Changing a nanobody against serine acetyltransferase

The nanobody covers a surface of serine acetyltransferase made up of a short helix, neighbouring strands and adjoining loops, with hydrophobic patches beside acidic side chains. Structures here are computed, and every effect on binding comes from a model's assessment of the interface rather than from measurement.

Target: MSKFNFVSDYNAYVTFYKYKSPLPIFQVFMTPGFLLLILYRFYSSIYCLGGIFRFLGRLLWLLTYFLFGCDINPRCKIYGTLIMPHPVGIVLGEGVVLDGCNVIYQNVTLGVNRGHYPHLKNVTVYTSAVVCGDVKLEDEIIPALSKILKNK

Starting nanobody: QVQLQESGGGLVQAGGSLRLSCAVSGSSLHIGRVGWYRQAPGKQREFVASIPEHGFTSYRDSVKGRFTISRDNAKNTVYLQMNSLKPEDTAVYYCNAKAVDPETYTGKWDYWGQGTQVTVSS

Folding the sequences together gives this model.
């Protein structure tokens, strides 16, 4: 298992929100997108241990589903940081790869098309965009309500 | 319409430093990302660095640790601090802004500046 990225995730949220406290630990822990990301890293790590831990990981995934109304698959690969300003209605599928720092707004779906999933690096995805299939983007924005379906 | 004005280019010795500026004006759009690209003679334009409105800076691997992108919101200006410059950094540097509709966040617009020459002598 790679090194836990708590410090990187914490600093990402401090930088993004620019909290008005010199030590904003309380504000970060009251930020729903941060809580969802940390919970995902926890249940993804448990799920990937296999055996009985896969079952435990699925239970925590289910809990996250109920708590946030978001579905971040434990096999989704978030190598960098992820900012979710409004962590509601977000669906990140099993094969999705997020690298660098990505920002994903509410009701965004990154999903499968014919066995392929998006790979995003340093991308901002605005509200209600749907991105499915073999979409590889770096240093880009995806406008709100976009529907990008790549058959490959 | 969005207008981008670059400045700060010039001639510098290897190992030296320059600071490029990109002033963003006339914006009726929501600017989601601002960045720097460069193009050397006979080569394709390549990514250097970018800074989103919200989120983290990004860098081309070859400039990471030497270049720093930053933003001054009060002046509506994005800077590229270039340290430890090398002859291979010689290029025309272009500012780029990626924008969406300010109310709906739909649509996509790319704006480019005219470019500023950076020449690094050995």

Numbering is sequential along each chain, with no antibody scheme. Substitutions are always in the binder, and each candidate is made from and compared with the incumbent, the best design so far.

The first candidate is G55->W, at a CDR2 glycine that only grazes target F16 and V103. What it does, basically, is leave predicted binding as it was. Tryptophan rests against F16, but the added bulk brings no evident benefit, and the starting design stays.

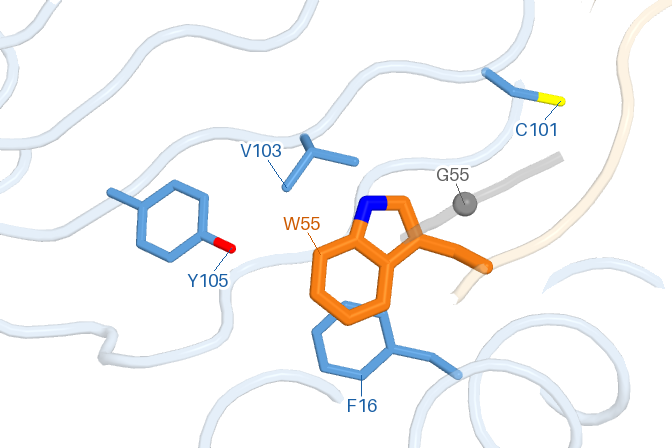
G55->W near target F16, C101 and V103, with the old side chain gray, the new one orange and target residues blue. The close-ups each come from a single predicted structure, whose polar contacts are dashed; a bond that most other predictions lack is treated as absent in the text.

Next come G32->Y, G107->V and K108->L. The glycines brush target Y126 and P143 respectively, while K108 lies against P143 and forms a salt bridge with target E140. Predicted target engagement is greatly reduced. The model cannot place this candidate confidently, so there are no contacts to interpret and no single substitution to blame.

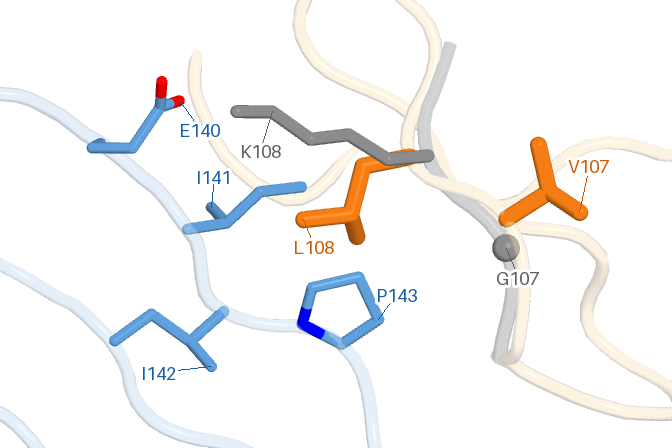
K108->L and G107->V, laid onto the earlier pose, beside target E140, I141 and P143.

S50->G, G55->L and T106->Y alter a hydrogen bond donor to target D139, the glycine near target F16, and a threonine touching target A144 and L145. In terms of predicted binding, this is a step backward. L55 reaches target F16, I83, C101 and V103, but G50 cannot bond to D139 and Y106 keeps only L145. These losses may outweigh the added packing.

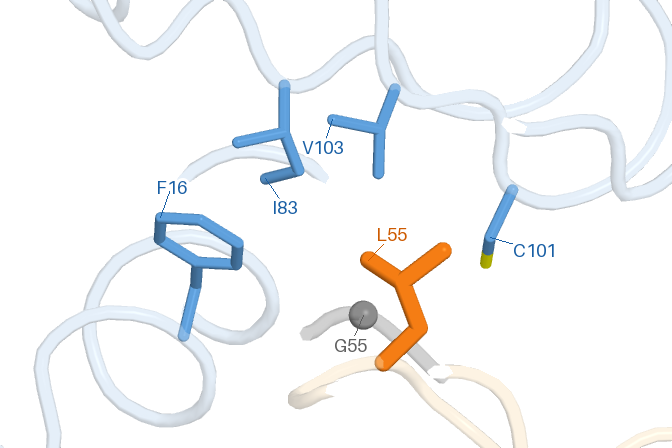
G55->L among target F16, I83, C101 and V103.

The next candidate combines H30->R, H54->Y and F56->I. H30 skims target Y126, H54 sits on target F16, and F56 covers target A12, T15, T81 and C101. Its predicted affinity comes out even with the incumbent's. R30 finds no steady partner, Y54 keeps F16, and I56 keeps everything but T81, suggesting that this patch accepts different nonpolar shapes. The incumbent stays.

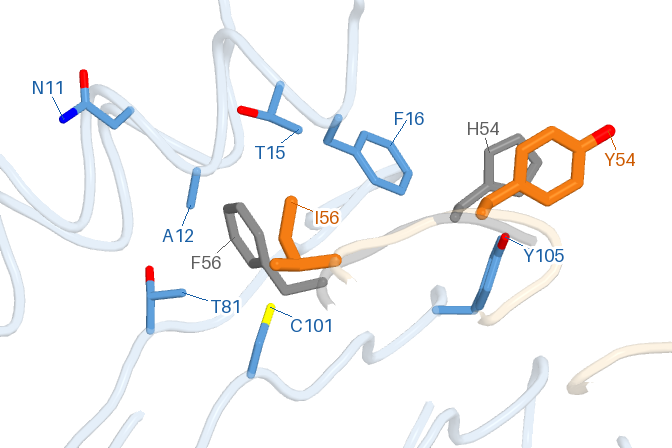
F56->I and H54->Y beside target A12, T15, F16 and C101.

V100->A and G107->I change a CDR3 valine resting on target Y126 and P143 and the glycine near P143. What they do is sharply reduce predicted binding, leaving no reliable pose. Lost packing at 100 or a bulky, branched residue at 107 could be responsible, but the two are not separated.

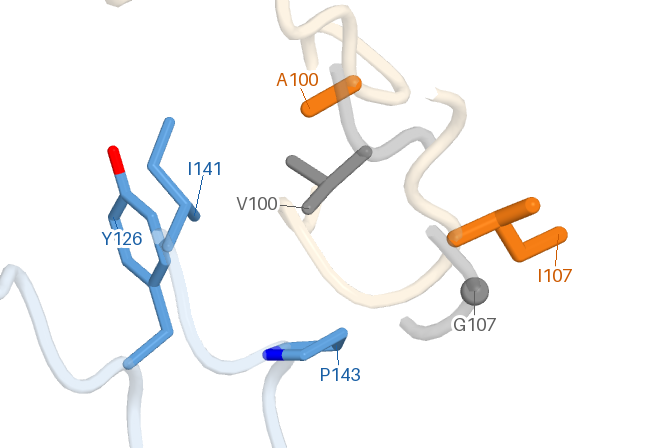
V100->A and G107->I near target Y126, I141 and P143.

G32->A adds a methyl group in CDR1, where glycine hardly reaches target Y126. Predicted engagement improves. Alanine packs against target Y126 and I141, probably filling a small hydrophobic gap, although binder R33 loses its packing on target E140 and I141. This candidate becomes the incumbent.

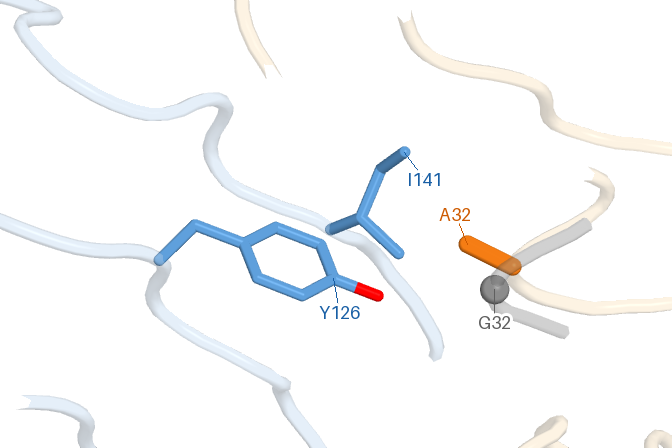
G32->A beside target Y126 and I141.

K108->I replaces the lysine that now pairs with target E140 and lies along target I141 and P143. For predicted binding, it is a step back. Isoleucine preserves both nonpolar contacts but cannot make the salt bridge, which suggests that the charge matters.

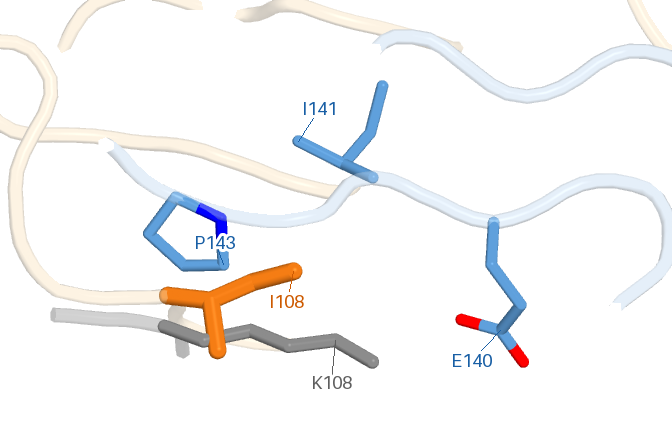
K108->I next to target E140, I141 and P143.

V100->L and G107->A follow. In this incumbent V100 only lightly touches target Y126 and I141, and G107 still grazes target P143. The pair comes out ahead in predicted affinity. L100 packs on all three residues, while A107 remains peripheral and binder A32 gives up Y126. Leucine's longer reach is a plausible explanation, though it is not tested alone. Both substitutions enter the incumbent.

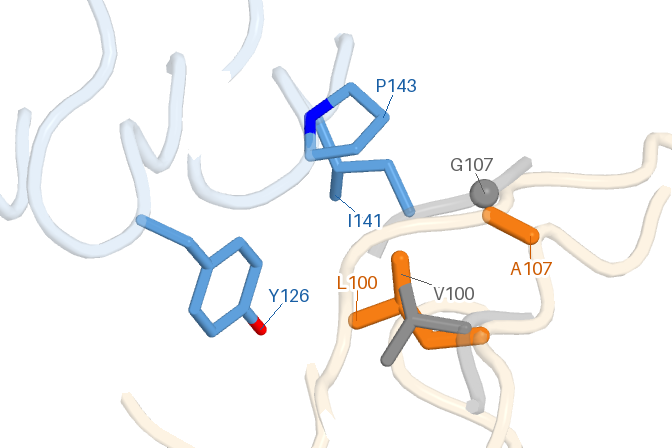
V100->L and G107->A beside target Y126, I141 and P143.

S50->R and S58->Q enlarge two serines, the first hydrogen bonded to target D139 and the second touching target N122. What they do is cut predicted binding heavily. R50 gains a salt bridge with D139 and Q58 keeps N122, but binder A32 loses target I141, F47 loses D139, and R33 loses its bond to the N122 backbone. The longer side chains may crowd their neighbours, despite the attractive charge.

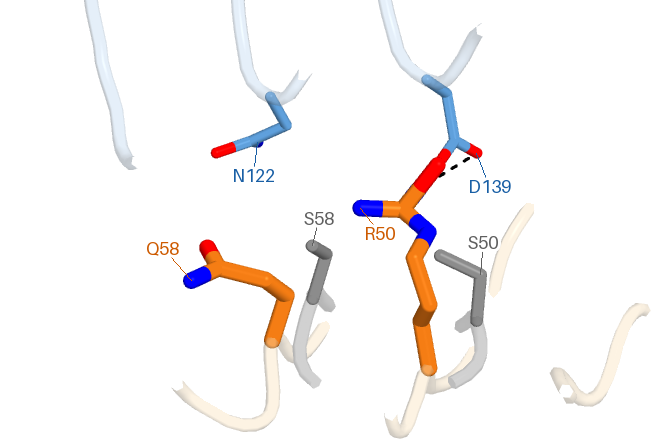
S58->Q and S50->R near target N122 and D139.

R33->L removes an arginine that forms a salt bridge with target D139 and a hydrogen bond to the target N122 backbone. Predicted engagement is comparable to the incumbent's. Leucine packs on target E140 and I141, and binder S58 bonds to D139 while binder Y37 and S50 let go of it. The new contacts appear to offset the old, and the substitution is not adopted.

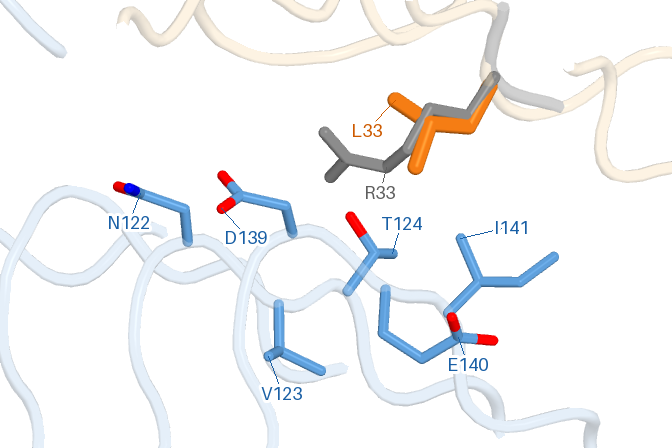
R33->L among target N122, D139, E140 and I141.

H54->F and K108->A change the histidine on target F16 and the lysine paired with target E140. In terms of predicted binding, this is a large step backward. F54 keeps F16, but A108 loses the salt bridge and scarcely reaches target I141 and P143. Binder Y37 and S50 also lose their bonds to target D139. The earlier isoleucine result makes position 108 the likelier cause.

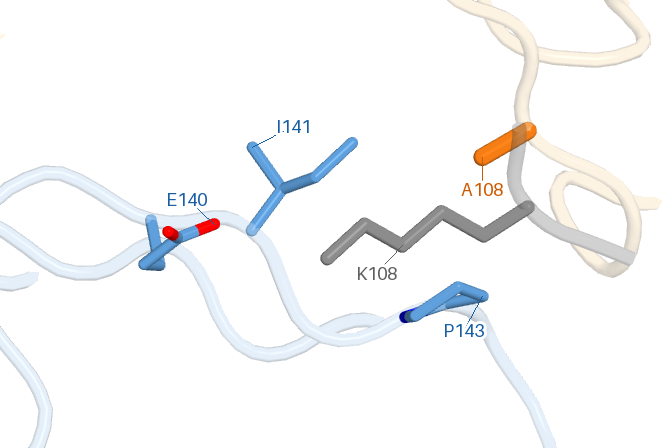
K108->A near target E140, I141 and P143.

K108->L now appears alone, replacing the lysine that contacts target E140, I141 and P143. Its predicted affinity comes out far behind. Leucine retains I141 and P143 without the salt bridge, and binder R33 and Y37 lose their side-chain pairings with target D139. As with isoleucine, hydrophobic contact seems unable to replace the charge.

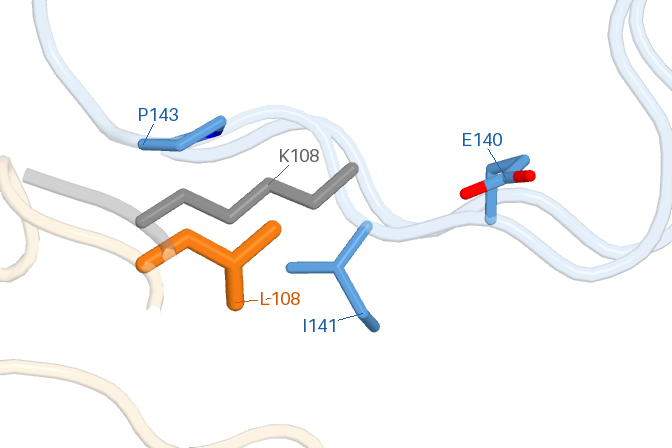
K108->L beside target E140, I141 and P143.

R33->N and K108->S replace the salt bridge partners of target D139 and E140 respectively. What they do is greatly weaken predicted binding. N33 has no stable contact, S108 only brushes target P143, and binder Y37 and S50 release D139. These short polar residues apparently supply neither the charge nor the packing of the originals.

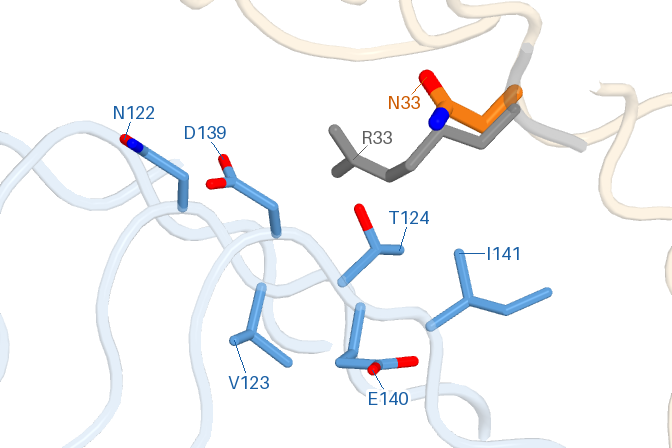
R33->N near target N122, D139, E140 and I141.

Y105->V changes a binder tyrosine whose ring lies on target Y126 and whose backbone bonds to that of target A144. Predicted engagement is reduced. The backbone bond survives but the Y126 contact disappears, so the ring probably contributes packing that valine is too short to provide.

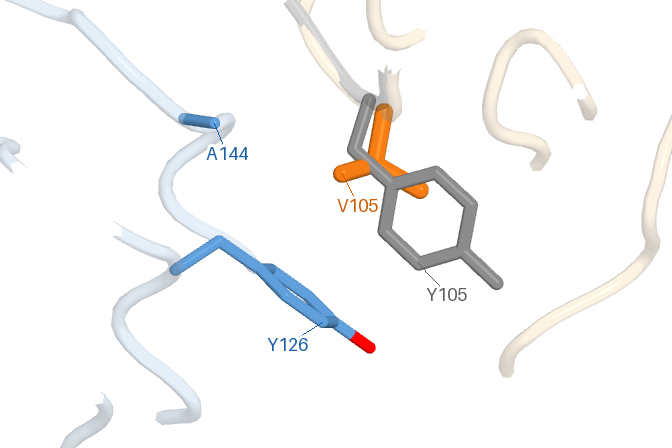
Binder Y105->V beside target Y126 and A144.

R33->L, P52->N and H54->F come together next. R33 holds target D139 and the N122 backbone, P52 has no steady contact, and H54 rests on target F16. In terms of predicted binding, this is an improvement. L33 packs on target D139 and E140, N52 grazes target T124, and F54 spans target F16 and V103. Binder E53 gains a hydrogen bond to target Y126, F56 reaches F16, and S58 bonds to D139 as Y37 releases it. Removing proline may let CDR2 settle differently, but with R33->L neutral alone and the others never isolated, the credit belongs to the set. All three are kept.

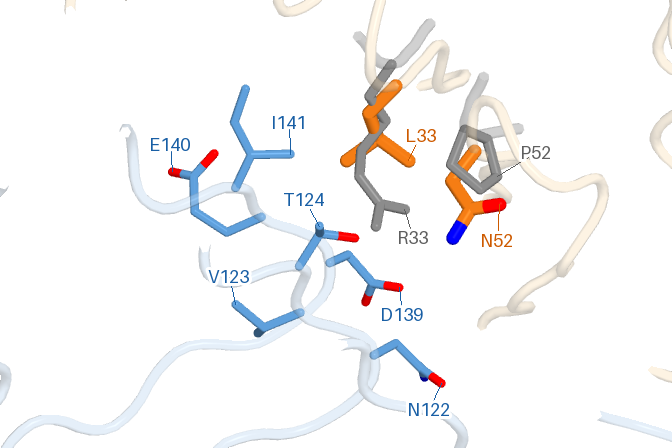
R33->L and P52->N near target N122, T124, D139 and E140.

This last incumbent is the best design overall, carrying G32->A, R33->L, P52->N, H54->F, V100->L and G107->A. Its interface is modelled with confidence, and its predicted binding is far better than the starting design's.

Final nanobody: QVQLQESGGGLVQAGGSLRLSCAVSGSSLHIALVGWYRQAPGKQREFVASINEFGFTSYRDSVKGRFTISRDNAKNTVYLQMNSLKPEDTAVYYCNAKALDPETYTAKWDYWGQGTQVTVSS

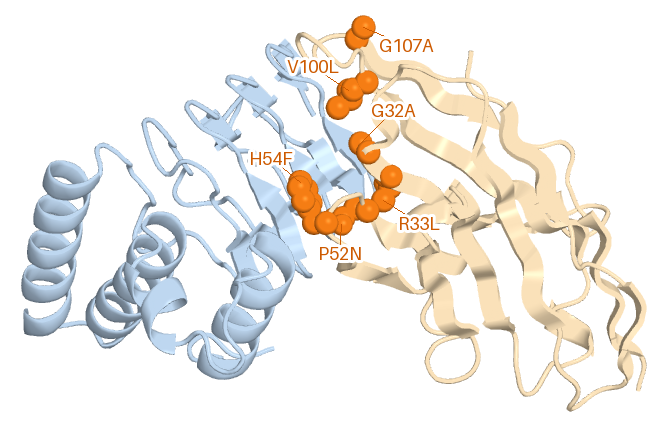
The final complex, with the target pale blue, the binder pale orange and side chains that differ from the start as orange spheres.

The predictions favor a binder that fits nonpolar side chains against target Y126, I141 and P143: a small alanine at 32, leucine at 100 and the tyrosine ring at 105. They favor keeping lysine at 108, since every candidate that removes this partner of target E140 fares worse. Around target D139 they favor small hydrogen bonding serines at 50 and 58, while 33 accepts either arginine or leucine. The patch around target F16 suits aromatic or other hydrophobic residues at 54 and 56, with no demonstrated gain from bulk at 55. The changes to avoid are an uncharged residue at 108, valine at 105 and long side chains at 50 and 58 together. Branched residues at 107 also warrant caution, though they appear only alongside other substitutions.